# Nanobody design against an H15 domain-containing protein

The target is an H15 domain-containing protein from Methanomassiliicoccales.

Target sequence: MTLGPTAFILEFVRTHSGVTSRQICDAYSEHLGHRCNHASMTTRLKMLSMQQRIVRGGMPGRYIYSGVKE

Starting nanobody: QVQLQESGGGLVQPGGSLRLSCAASGSISRMLFMGWYRQTPGNQRELVATILSSGSKLYADSLKGRFTISRENAENTVYLQMNSLKPEDTAIYYCKYVQFSSGGKLETYWGQGTQVTVSS

Structure prediction before any mutation:
């Protein structure tokens, strides 16, 4: 199975709760083997949170992300 | 410090199979993922496959399902089963181990690489 950034994010936050956008971006960059764009990652995380596919917690400047619970 | 020992490379004919192994030891904490990457001369290392701590398996688009990554939970060892090998699979294959440090930053460790050569 090949994963794009959305699929990676969903799997990563499902297993690593309460992670920041920087942590997700760094993990995705390590997965790819080259740097991802943090601004693009932040935009995608916001979109996924608005779609209720991930959970955003914390406060502005300190957002954390987690998987959707069953 | 985490140390990685790779093995299983070698010379095979087209259509053959190989299984690469990578064992992680040392200052092991909670793994985020382990993976395999490959490199040909003059090129950057490219993703082959990763396996997350959950067991989820992630593959590069280009592999067409010929490779399978797996993990031995008790031994921090990952394997790459390579089937239906083609000459274009010739490369040095590197193992990578990634974990969080106590400060929340990523720590990345690489193996020395093992040569895989597919030729008639």

All structures and effects here come from comparing predicted interfaces, and none has been measured.

## CDR2 and the neighbouring loops

Step 1 introduces S54P+L58P into the binder's CDR2 (residues are numbered sequentially along each chain, not by an antibody scheme). The model cannot place the starting nanobody reliably on the target, so neither Ser54 nor Leu58 has a known partner. The double mutant is predicted to bind about as well as the start, which remains the incumbent, the best design so far. Its placement is also uncertain. Proline restricts the backbone and removes an amide hydrogen, but there is no sign that this pair helps the loop fit the target.

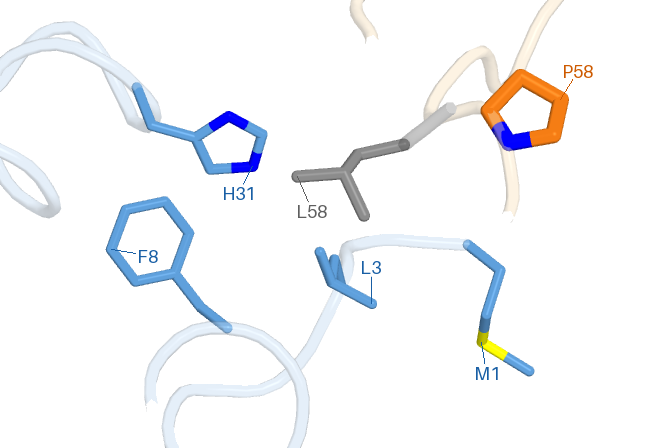
L58P is shown with target Met1, Leu3, Phe8 and His31, with the old side chain in gray, the new one in orange and target residues in blue. In every panel, a dashed line is a polar contact in that particular model; the text goes by what most predictions agree on, which may be fewer bonds.

Step 2, Y59S+F100V, replaces two aromatic binder residues, Tyr59 in CDR2 and Phe100 in CDR3, whose contacts in the incumbent are unknown. By the model, the result is less likely to bind, and it is dropped. No dependable pose emerges for the mutant. Both mutations shrink the surface available for packing, which may be the cost, although this step cannot say which matters more.

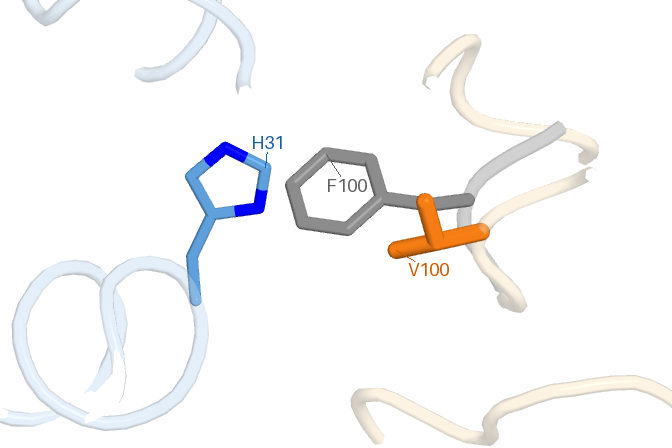
F100V is shown with target His31, with the old binder laid onto the new pose.

Step 3 combines a CDR1 mutation with one in CDR3, F33L+G104D. No target partners can be assigned to the binder's Phe33 or Gly104 at this stage. The variant is predicted to bind worse than the incumbent, and its position on the target stays unresolved. Leucine gives up a flat aromatic face, while aspartate adds a charge and limits the backbone freedom that glycine allows. Either could be unfavorable.

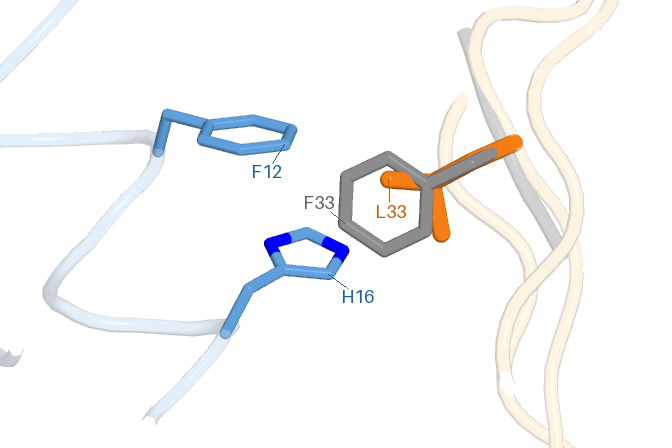
F33L is shown with target Phe12 and His16, with the old binder superimposed on the new pose.

Step 4 makes S54N+Y59S in CDR2, where Ser54 and Tyr59 have no established contacts. Predicted binding is essentially unchanged, so the starting design stays. This variant does have contacts that can be described: binder Asn54 donates or accepts a hydrogen bond at target Glu11, and binder Ser59 just grazes target Met1. An amide is a reasonable partner for glutamate, but an exposed hydrogen bond competes with water and may add little. The tolerance of Y59S here hints that F100V is the costly part of step 2, though neither is tested alone.

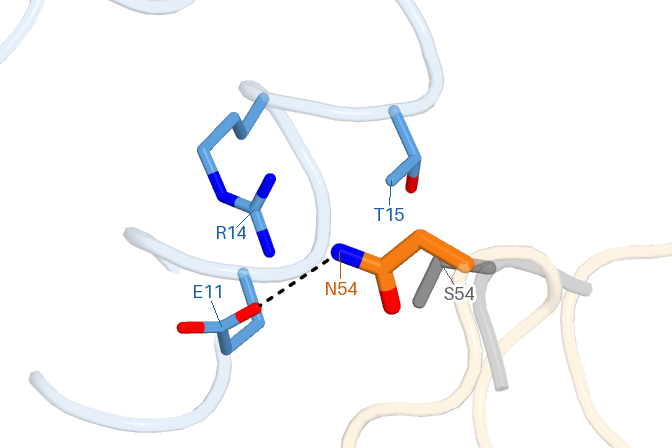
S54N is shown with target Glu11, Arg14 and Thr15.

## CDR3 and the adjoining face

Step 5 is the single CDR3 mutation L106K. What Leu106 touches in the starting design cannot be determined. The model rates the lysine variant as less likely to bind, and gives it no trustworthy pose. Since nothing else changes, a fair inference is that this position prefers a compact nonpolar side chain to a long charged one.

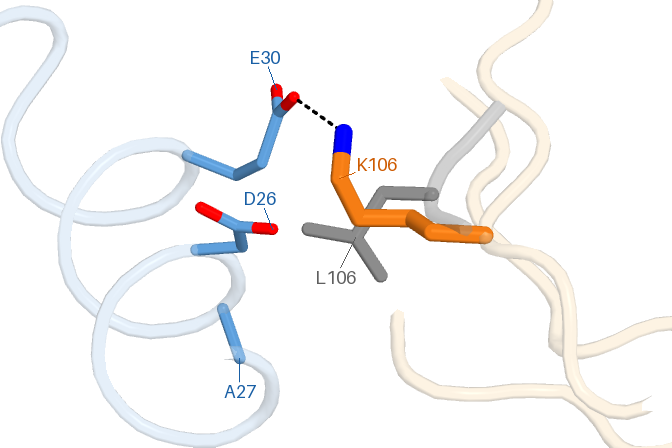
L106K is shown with target Asp26, Ala27 and Glu30.

Step 6 moves along CDR3 to T108P, again with no defined contacts for the old residue. The prediction comes out about level with the incumbent, and the mutation is not kept. The complex remains poorly defined. Losing the hydroxyl and constraining the backbone has no clear net cost here, but that says little about what the position could do in a well-seated binder.

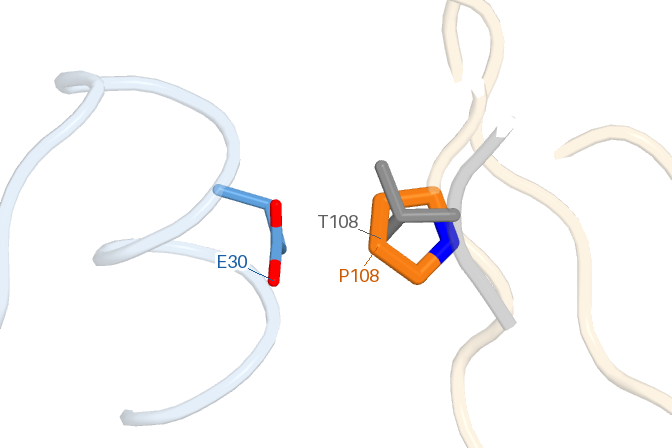
T108P is shown with target Glu30.

Step 7, F33N+F100L, turns the binder's Phe33 into a small polar residue and Phe100 into an aliphatic one. Neither ring has an identifiable partner in the incumbent. Predicted binding gets worse, and the model does not settle on a pose. The result resembles steps 2 and 3, each of which removes one of these rings, and suggests that aromatic surface is useful at one or both positions.

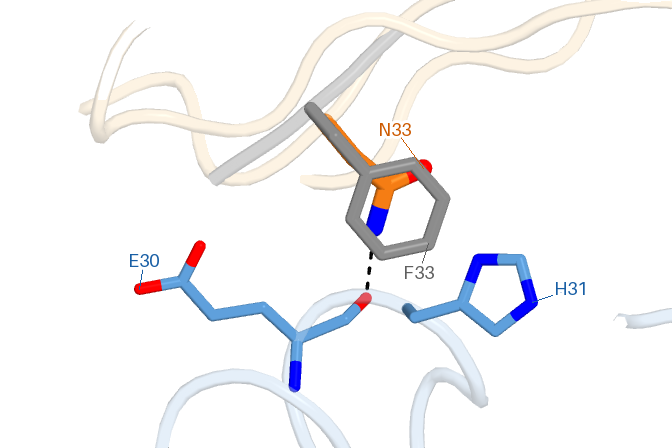
F33N is shown with target Glu30 and His31, with the old binder laid onto the new pose.

Step 8 tries L32N+F100Y, in CDR1 and CDR3, with the contacts of Leu32 and Phe100 undetermined. This pair is less likely to bind than the incumbent, by the model, and there are no reliable new contacts to explain why. The ring at position 100 survives, but both mutations add polar groups to hydrophobic sites. Such groups can be costly to bury without a hydrogen-bonding partner.

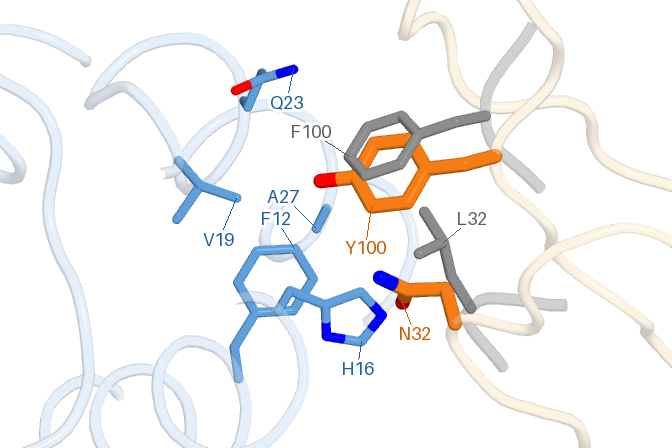
L32N+F100Y is shown with target Phe12, His16, Val19, Gln23 and Ala27.

Step 9 adds hydrophobic bulk through T50I+V98L, at CDR2 and CDR3 positions whose partners are likewise unknown. The design is predicted to bind worse and is set aside. Its pose is too uncertain to reveal a cause. The larger side chains might crowd the binding face, or the hydroxyl of binder Thr50 might be missed.

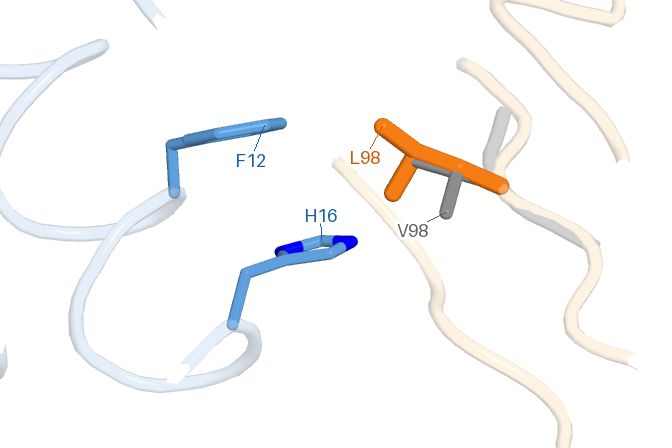
V98L is shown with target Phe12 and His16, with the old binder overlaid on the new pose.

Step 10 tests F33L alone, without the G104D that accompanies it in step 3. Binder Phe33 still has no assignable contacts. The model again finds binding less likely, with no clear placement on the target. This isolates the effect of position 33: leucine preserves hydrophobicity yet does not substitute for phenylalanine, so the size or flat shape of the ring probably matters.

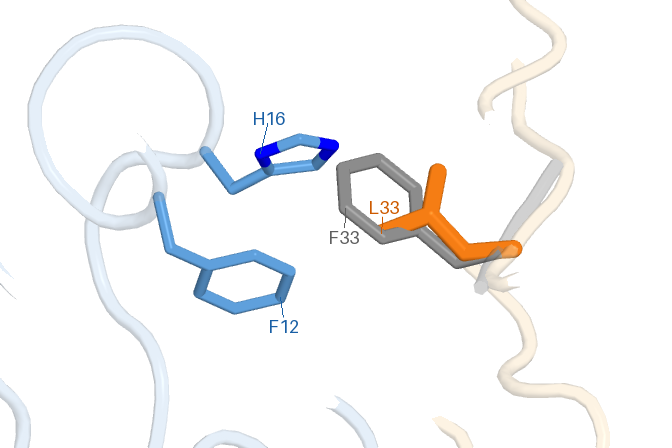
F33L alone is shown with target Phe12 and His16, with the old binder laid onto the new pose.

Step 11 returns to binder Leu106, whose surroundings remain undefined, with L106Y. The tyrosine variant is predicted to bind worse, leaving the starting design as the incumbent. No contacts can be trusted for the new ring. Taken with step 5, the result suggests that a medium-sized aliphatic side chain suits this position better than either a charged one or a bulky aromatic one.

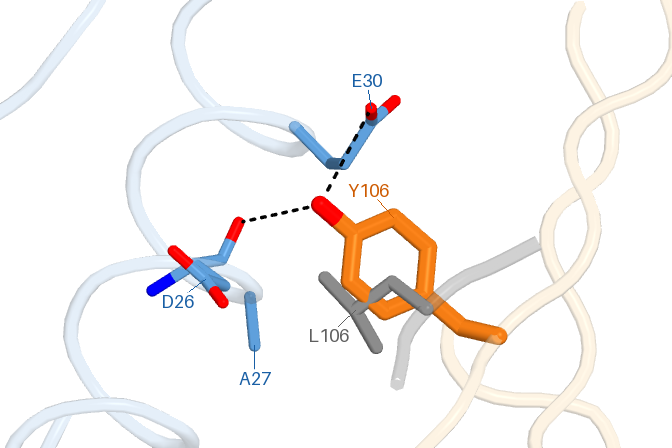
L106Y is shown with target Asp26, Ala27 and Glu30.

## CDR2, CDR1 and the target's first helix

Step 12 places two aromatic rings in CDR2 with L52F+S56F. Neither Leu52 nor Ser56 has known contacts in the incumbent. By the model, this design is far more likely to bind, and it becomes the new incumbent, with both mutations carried forward.

The nanobody now has a well-defined position. Binder Phe52 rests against Phe8, Glu11 and Phe12 on the target's first helix, and binder Phe56 lies against Glu11. Target Phe8 and Phe12 are about one helical turn apart, so they present a shared aromatic patch that a phenylalanine can plausibly cover more fully than a leucine. Glutamate also offers packing surface, through the methylene groups below its charged tip. The added nonpolar contact probably anchors the loop, although the gain cannot be divided between the two mutations.

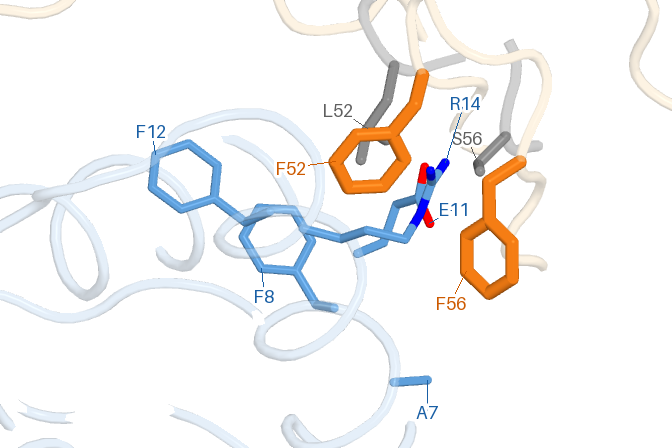
L52F+S56F is shown with target Ala7, Phe8, Glu11, Phe12 and Arg14.

Step 13 makes L32I in CDR1, where the incumbent's Leu32 sits against target Phe12. The variant is predicted to bind better and takes over as the incumbent, now carrying L32I+L52F+S56F. Binder Ile32 keeps the contact with Phe12 and also reaches target His16, in the loop just past the helix. Leucine and isoleucine are the same size but branch at different carbons, so the gain likely comes from a closer match in shape. A preference for nonpolar packing here would also fit step 8, although L32N is not tested alone.

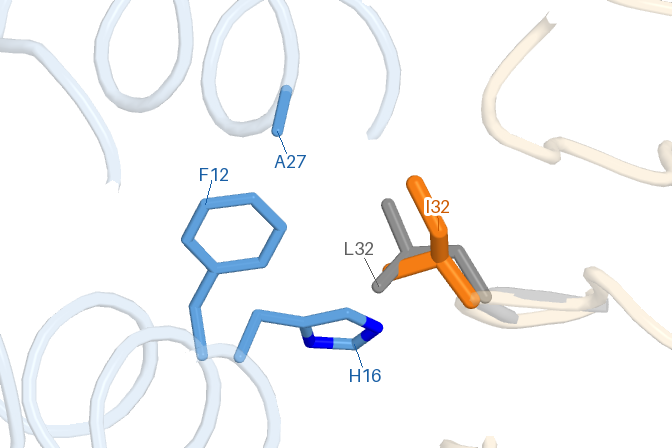
L32I is shown with target Phe12, His16 and Ala27.

## CDR3 and the target's second helix

Step 14 applies L106K to the current incumbent, in which binder Leu106 nestles against target Asp26 and Ala27. The mutant is predicted to bind far worse and is discarded.

Lys106 still touches Asp26, but it leaves Ala27 and instead lies against target Glu30, forming a salt bridge with it. Elsewhere, binder Arg30 gains a hydrogen bond to the backbone of target Thr15 and a contact with His16, while binder Asp61 loses its packing against target Thr2. Lysine looks like a natural match for an acidic helix, yet the new polar contacts do not rescue the design. An exposed salt bridge probably repays less than the snug fit of leucine over the small Ala27, and the distant changes suggest that the whole binder shifts. This reading agrees with the losses for lysine and tyrosine in the starting design.

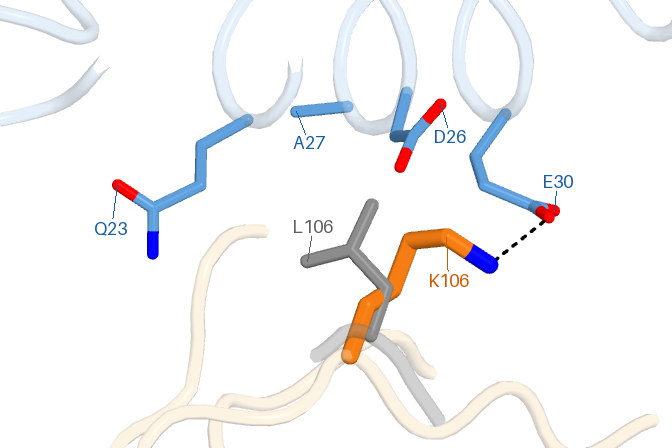
L106K is shown with target Gln23, Asp26, Ala27 and Glu30.

Step 15, T108G, removes a CDR3 side chain. In the incumbent, Thr108 both hydrogen-bonds to target Glu30 and packs against it. The model makes the glycine variant less likely to bind, so threonine stays.

Gly108 only brushes Glu30. Binder Lys96 picks up packing against that glutamate, and binder Asp61 again loses its packing on target Thr2. The likely cost is the lost hold on Glu30, perhaps together with a more flexible backbone. Proline, which is neutral in step 6, retains some bulk and rigidity, though that comparison involves a design with no settled pose.

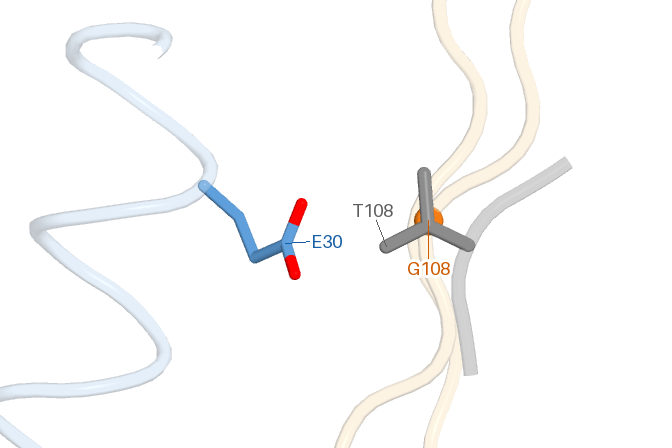
T108G is shown with target Glu30.

## The start of CDR1

Step 16 makes I28T at a binder position that has no persistent contact with the target. The variant is about as likely to bind as the incumbent, by the model, and is not adopted. Thr28 forms no lasting contact either. The position appears to lie outside the interface, which would explain why a smaller, more polar side chain makes so little difference.

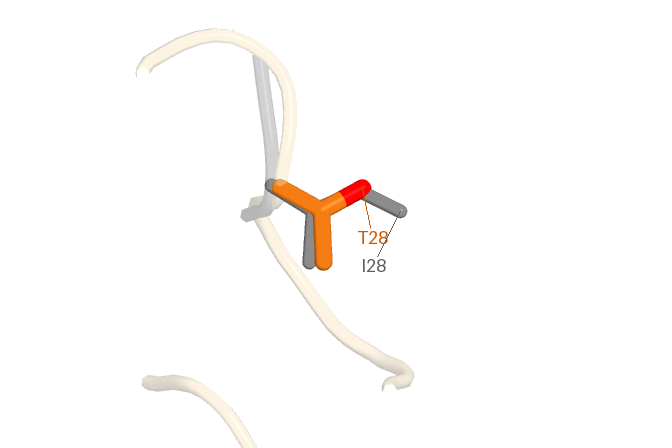
I28T is shown with no target residue near enough to be drawn.

## The whole interface

The best design is the incumbent from step 13, L32I+L52F+S56F. It is predicted to bind far better than the starting nanobody, and its interface is modelled with confidence.

Final nanobody: QVQLQESGGGLVQPGGSLRLSCAASGSISRMIFMGWYRQTPGNQRELVATIFSSGFKLYADSLKGRFTISRENAENTVYLQMNSLKPEDTAIYYCKYVQFSSGGKLETYWGQGTQVTVSS

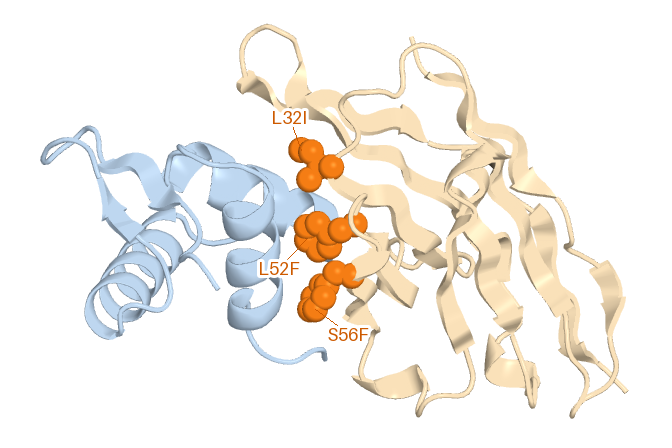
The final complex is shown with the target in pale blue, the binder in pale orange and the side chains that differ from the start as orange spheres.

The predictions favor a binder that covers the target's first helix with aromatic and branched nonpolar side chains. Binder Phe52 and Phe56, supported as a pair, cover the region of target Phe8, Glu11 and Phe12, while binder Ser54 hydrogen-bonds to Glu11. Binder Ile32 and Phe100 meet target Phe12 and His16, with isoleucine preferred over leucine at position 32. Binder Phe33 spans the two helices, touching target Phe8, Glu30 and His31, and binder Leu58 also contacts Phe8 and His31.

On the second helix, the favored design mixes packing with polar contacts. Binder Leu106 covers target Asp26 and Ala27, and the backbone of binder Gly104 hydrogen-bonds to target Gln23. Target Glu30 receives a hydrogen bond from binder Thr108, a salt bridge from Lys96 and packing from Val98. Target His31 is held by binder Thr50 and the framework residues Tyr37 and Leu47, while framework Asp61 reaches target Met1 and Thr2. Many of these roles rest on the modelled structure, without a single mutation to test them.

The predictions argue against leucine at binder position 33, glycine at 108, and lysine or tyrosine at 106, even where lysine gains a salt bridge. Replacing Phe100, or enlarging Thr50 and Val98, also looks unfavorable, though that evidence comes only from paired mutations in the starting design. What they favor most is aromatic packing from CDR2, supported by well-fitted aliphatic side chains at positions 32 and 106.